# Side-chain replacements in a minibinder against an iron-sulfur flavoprotein

Target, an iron-sulfur flavoprotein sequence from an unclassified Desulfosporosinus: MGIEILGISASLIPNSNTDRLVLQVLQTSGLDYEFVKLSHLNVGPCRACKACKEDNICKASDNFPELAIKLQAAKGLVIGGYTPSGVLDSFTKTFLERLRSRRHLNGSTEQKYVVTIISGLSKQTRELALKAIGKELLMENMQPVAQLNIEENVPDLTMEDQPVWEMAGQSGKLLAQFITEEIECWLDYE

Starting design, a 66-residue minibinder: SVRKIKKIVKAMIKLAENVADDDDDDDDDELFAKFGVEITDTDDAVSARVTNFPGSFGGLHLVIRK

Computed backbone of the complex, before any changes:
Amino acid sequence: MGIEILGISASLIPNSNTDRLVLQVLQTSGLDYEFVKLSHLNVGPCRACKACKEDNICKASDNFPELAIKLQAAKGLVIGGYTPSGVLDSFTKTFLERLRSRRHLNGSTEQKYVVTIISGLSKQTRELALKAIGKELLMENMQPVAQLNIEENVPDLTMEDQPVWEMAGQSGKLLAQFITEEIECWLDYE
Amino acid sequence: SVRKIKKIVKAMIKLAENVADDDDDDDDDELFAKFGVEITDTDDAVSARVTNFPGSFGGLHLVIRK
């Protein structure tokens, strides 16, 4: 009935390494997917209007409500972000903040699976960003299947010759396995 | 099956360490001890608990229903 996996890239660069890695996960899954580049959408910060409190539906006039429909229908999410100033990029953070609109009533949703990809220069920075993304997504009942750390060395180079390319492919196959076999997955809170 | 859940857990741990997984599983016992992996096989399900899951989270539970 539509897509099984939604792929999201926060990169601003056309055909970026982040875009390529998100697509690699999606393509290797073998399931139906849609790829979305956040910079091509109008998804702004939450305006705190509270119009979503009674039905968990964001009523803003930007592109988030349409994106939320796709996410609701999907069983998997692949999300790629970066750390331009030592913290999680603003496009990814904005998307995560808008997800709050879906959590007012009955908070529990069908379990979904996520693969997260973060690039940056510092391992410590990437790990902090992954933790922030992971905590936000757990509130959406989105369980991690894989979290990929990518050291940013030369952002315009082909990713196909790097170990991370193989890891993205393995992540896609694993994601598909979780989706098709409905493997139950929970993270313990630290 | 126990073999299946072990392969899944190994793959998840290796990806969390940014290390590509191989399928030869010859060193599972050492890896599983390092990350605190416990496998439980019952009539209804095979499950795994990982107490020292690498990365940003403390632990992981998996369940495959039979």

The site combined a helical face of the target, including M167, Q170, L174 and F178, with an exposed strand from E184 to D188. The binder laid its first helix on the helical face, paired its third strand with the target strand, and added contacts from loops. Below, positions up to 66 belong to the binder and all higher ones to the target.

All structures and outcomes were computed, not measured in an assay. Each candidate was built on, and compared with, the best design up to that point, called the working design.

## The first helix and its partners

The I8M/N18H/V63Y candidate was predicted to be a weaker binder than the starting design. In the helix, M8 reached target I183 but gave up the isoleucine's contact with L174. H18 still hydrogen-bonded to N149 from the following loop, and Y63 kept the valine's partners on the strand. The loss could not be assigned to any one replacement.

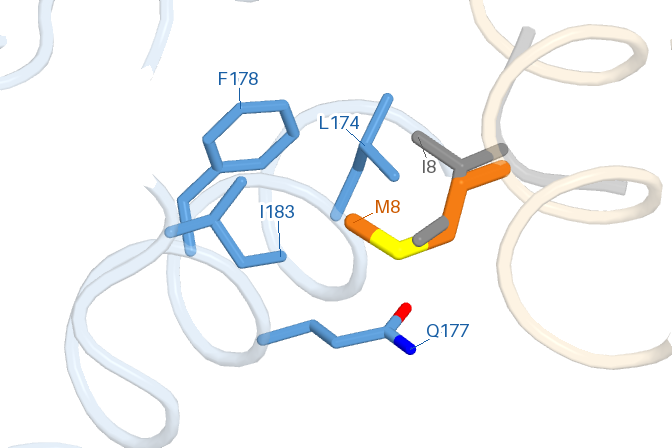
I8M beside target L174, Q177, F178 and I183, with the old side chain gray, the new one orange and target residues blue. These views use one predicted model apiece and draw its polar contacts as dashes; only those that persist from model to model count as bonds in the text.

Under K4R/I8Q/D21L, predicted affinity fell sharply. R4 preserved the salt bridge to E181, and L21 added side-chain contact with Q170. The polar Q8, however, only grazed the target where isoleucine had rested on L174, Q177 and F178, making lost hydrophobic packing a plausible cause.

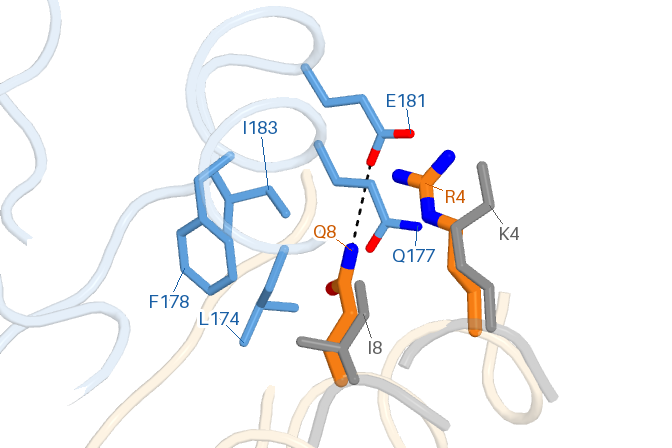
I8Q and K4R with target L174, Q177, F178, E181 and I183.

The A16V candidate was expected to lose affinity. The alanine had brushed Q147, whereas valine made no lasting contact, and binder A20 and D21 lost their hold on E166 and Q170. The branched side chain may have shifted the end of the helix and the loop beyond it.

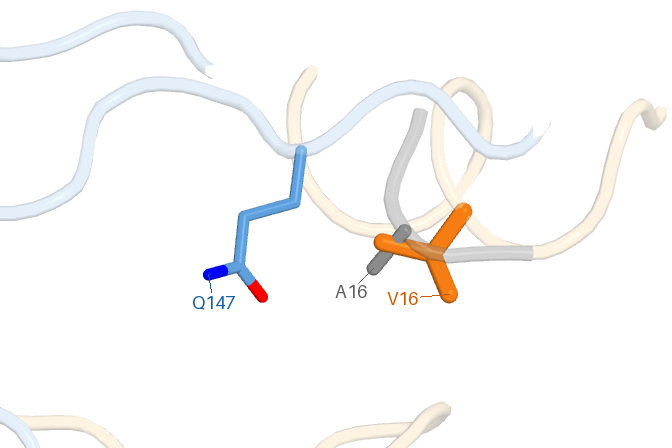
A16V near target Q147.

## The binder's strands

With R49G, the modelled complex stayed about as stable as before. Glycine removed a salt bridge between the binder's second strand and target D188, so this ion pair apparently contributed little.

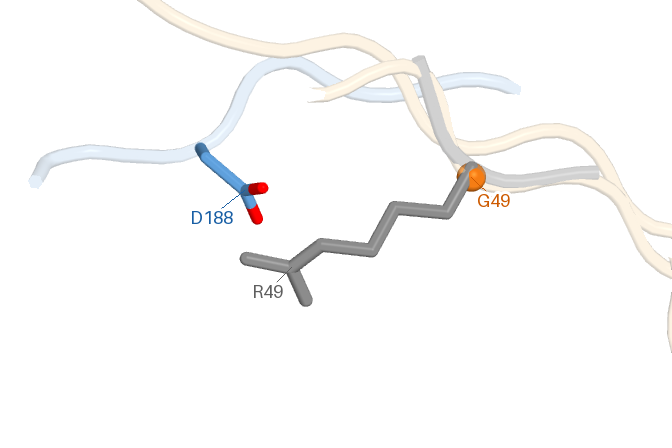
R49G near target D188.

Against the working design, L62V was predicted to be the stronger binder. Leucine had pressed against F178 and C185 from the third strand, while valine touched them only lightly. Elsewhere, binder L15 gained contact with L148, and F57 with K131. A shorter side chain well suited to strands may have let the partners settle together better. L62V was carried forward.

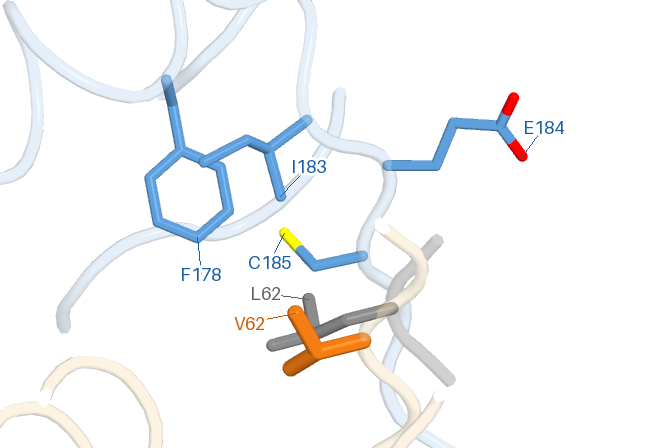
L62V with target F178, I183, E184 and C185.

Under D21V/G59R/V63R, computed affinity rose. V21 kept the loop's backbone hydrogen bond to Q170 and added packing there. Both arginines preserved the strand pairing, with R59 reaching E190 and R63 forming a salt bridge to E184. Exchanging an acid for valine and adding positive charge plausibly suited this acidic stretch of the target. All three replacements entered the working design.

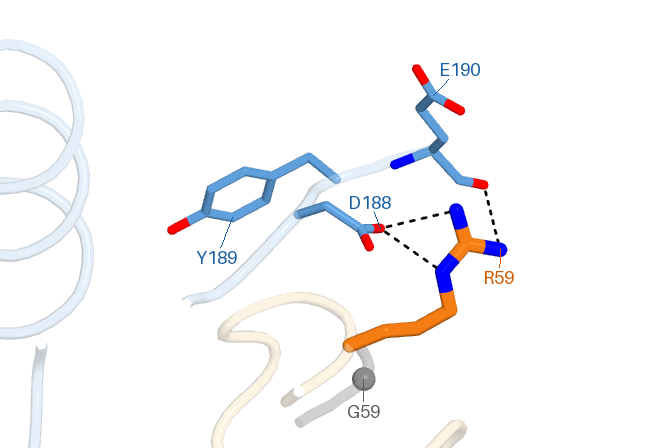
G59R with target D188, Y189 and E190.

## Loops and flanking positions

The F57L candidate was expected to retain about the same affinity. In the loop before the third strand, leucine kept contact with L130 and Q147 and added K131, but lost L187 and a backbone hydrogen bond to Y189. An aromatic ring seemed unnecessary here, although the working design kept F57.

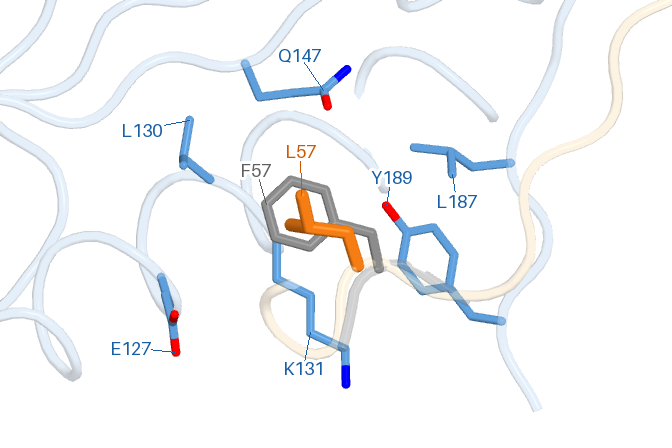
F57L with target E127, L130, K131, Q147, L187 and Y189.

K7R left the predicted strength of the complex essentially unchanged. Neither side chain engaged the target steadily from this helix position, and both carry a positive charge. The replacement was not adopted.

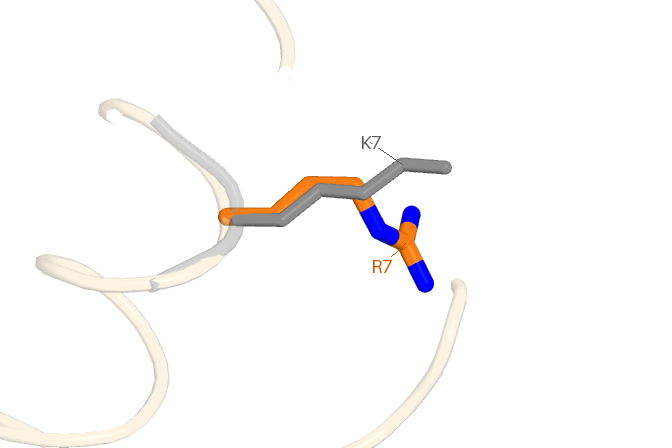
K7R, with no target residue close enough to be drawn.

The I8T/A20P/S56A candidate was predicted to bind about as well as the working design. T8 retained F178 and hydrogen-bonded to Q177, P20 extended the alanine's E166 contact to P163 and M167, and A56 settled against K131. Gains and losses may have cancelled, and none of the three was kept.

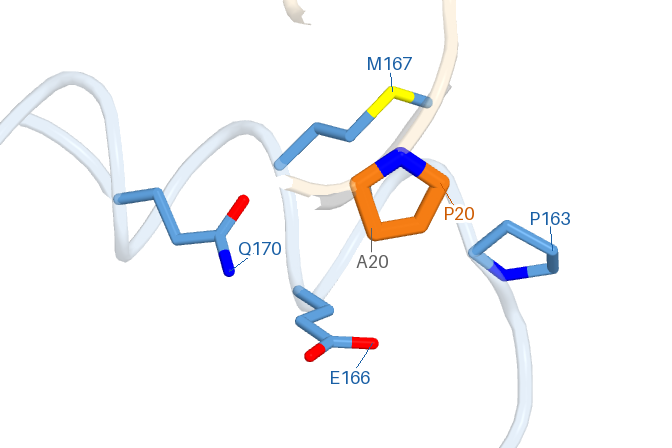
A20P with target P163, E166, M167 and Q170.

## The paired strand and its neighbours

Under K4S/H61I/R63V, modelled affinity declined. The backbone pairing survived, but S4 lost the salt bridge to E181, I61 the side-chain hydrogen bond to D188, and V63 the salt bridge to E184. Each replacement left a target acid with less polar support, which probably accounted for the combined result.

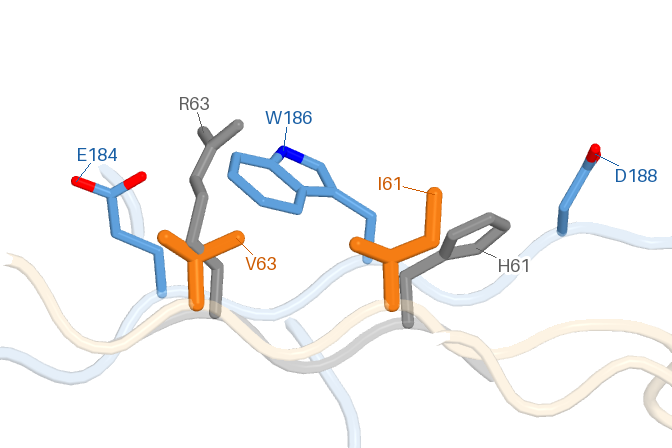
H61I and R63V with target E184, W186 and D188.

The A20P/F57L/L60M candidate was expected to gain affinity. P20 again spread across P163, E166 and M167, L57 lay against L130, K131 and Q147, and M60 kept the leucine's contact with L187. F57L had been neutral alone and A20P had appeared in a neutral combination, so the gain could have come from methionine or from the three acting together. This became the working design.

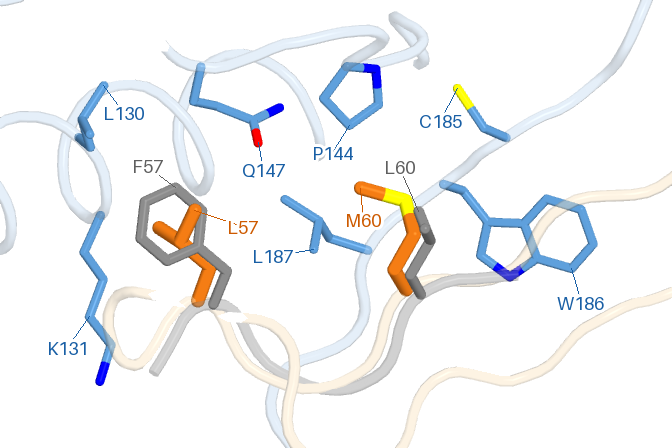
F57L and L60M with target L130, K131, P144, Q147, C185, W186 and L187.

Owing to A16L/V62A/R63V, the predicted complex weakened greatly. L16 made new contacts from P144 to Q147, but binder M12 lost V145 and C185, and L15 lost L148, as though the added bulk had displaced the helix. A62 gave up the valine's light contacts with F178 and I183, and V63 lacked the E184 salt bridge.

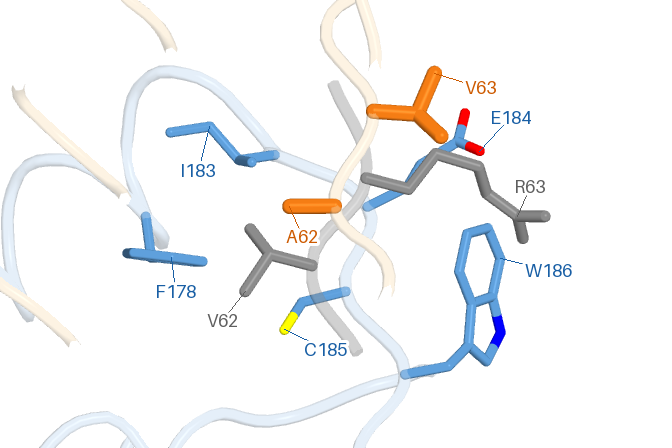
R63V and V62A with target F178, I183, E184, C185 and W186.

Compared with the working design, K4L/P20L/H61F was predicted to be a far weaker binder. L4 could not form the salt bridge to E181, L20 missed P163, and F61 stayed on W186 without the hydrogen bond to D188. Hydrophobic groups appeared to be poor substitutes beside these acids, though no replacement was isolated.

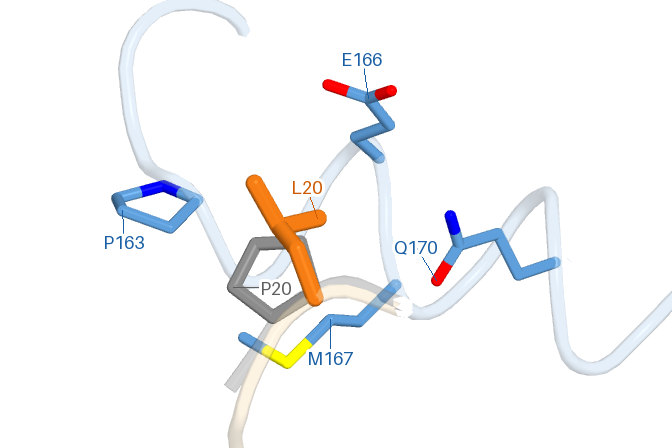
P20L with target P163, E166, M167 and Q170.

## Positions around target Q147

Under F53P/S56P/M60L, computed affinity dropped. P53 lost a marginal contact with Q147, while P56 gained packing on L130 and Q147 and a backbone hydrogen bond to the latter. L60 contacted C185 where methionine had met L187. The prolines may have constrained the loop unfavorably, so the result did not establish a preference for methionine.

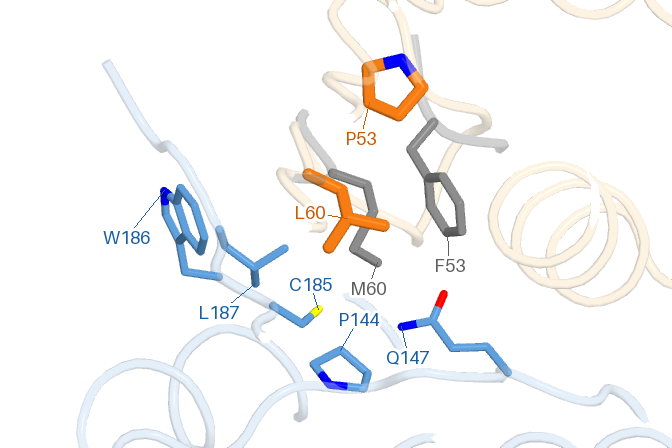
M60L and F53P with target P144, Q147, C185, W186 and L187.

The A16H/V21I/G55V candidate was expected to lose affinity. I21 behaved like the valine at Q170, and V55 only grazed Q147. Like leucine before it, H16 lay along P144 to Q147 while binder M12 and L15 lost contacts, again suggesting little room for a larger residue at position 16.

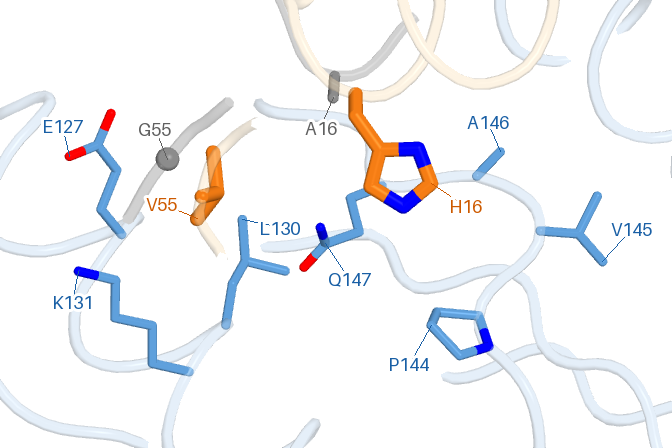
A16H and G55V with target E127, L130, K131, P144, V145, A146 and Q147.

## The strand edge and the helical face

With V21A/F53P/R63V, the modelled complex weakened. A21 kept the backbone hydrogen bond to Q170 but no longer packed there, P53 made no steady contact, and V63 again lost the E184 salt bridge. Every candidate carrying R63V had fared worse, which supported arginine here, although that replacement never occurred alone.

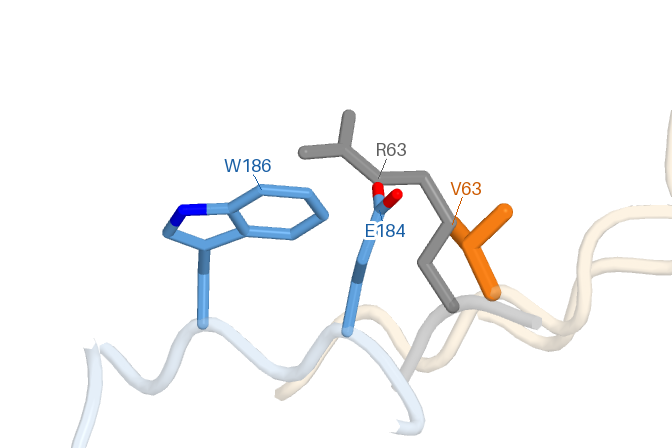
R63V with target E184 and W186.

The L15M/R59Y/V62A candidate was predicted to bind much more weakly than the working design. M15 traded M167 for Q170 and L174, and Y59 kept the backbone bond to D188 but lost the arginine's charge and packing. A62 again withdrew from F178 and I183. Both candidates with V62A showed large losses, suggesting that alanine was too small.

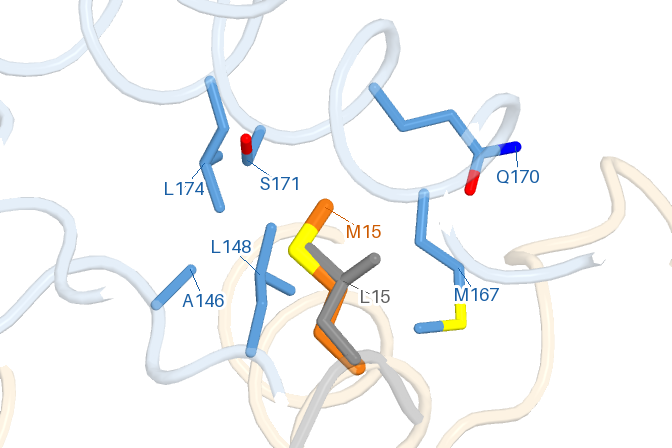
L15M with target A146, L148, M167, Q170, S171 and L174.

Under H61E alone, predicted affinity decreased. Glutamate retained the backbone pairing and packing with W186 but lost the histidine's hydrogen bond to D188. It also brought a negative charge near that aspartate, probably adding repulsion. The working design kept H61.

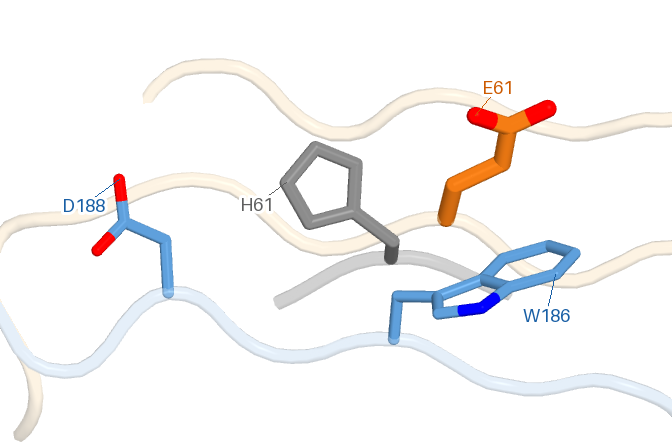
H61E with target W186 and D188.

## The resulting interface

The best design carried A20P, D21V, F57L, G59R, L60M, L62V and V63R. Its interface was modelled with confidence, and it was predicted to bind far better than the starting design.

Final sequence: SVRKIKKIVKAMIKLAENVPVDDDDDDDDELFAKFGVEITDTDDAVSARVTNFPGSLGRMHVRIRK

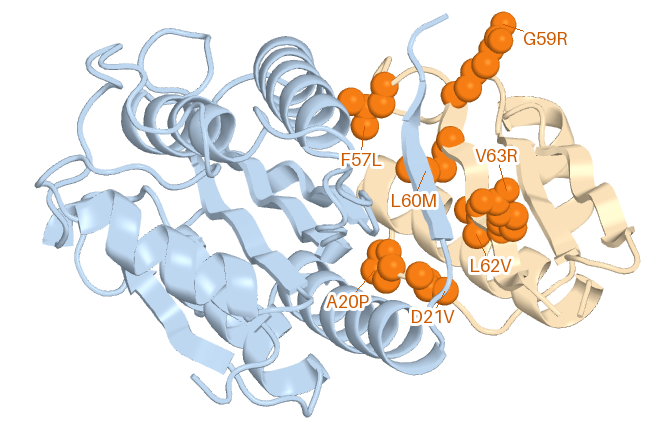
The final complex, with the target pale blue, the binder pale orange and side chains that differ from the start shown as orange spheres.

The predictions favored a binder that covered the target's helical face and adjoining hydrophobic residues with nonpolar side chains: I8 on Q177 and F178, M12 on V145, F178 and C185, and L15 on L148 and M167. Threonine at position 8 was tolerated in one combination. In the loops, N18 hydrogen-bonded to N149, P20 and V21 covered P163 to Q170, and either leucine or phenylalanine served at position 57.

Along target E184 to D188, the predictions favored backbone pairing through positions 59, 61 and 63, with basic or hydrogen-bonding side chains facing the acids. H61 met D188, R63 and R65 met E184, and K4 met the nearby E181. The intervening positions were nonpolar, with M60 on L187, I64 on I183, and valine preferred to leucine at 62.

The clearest things to avoid, from single replacements, were valine at position 16 and glutamate at 61. Combined replacements also argued against larger residues at 16, glutamine at 8, alanine at 62, and removing the polar partners of target E181, E184 and D188 at positions 4, 63 and 61.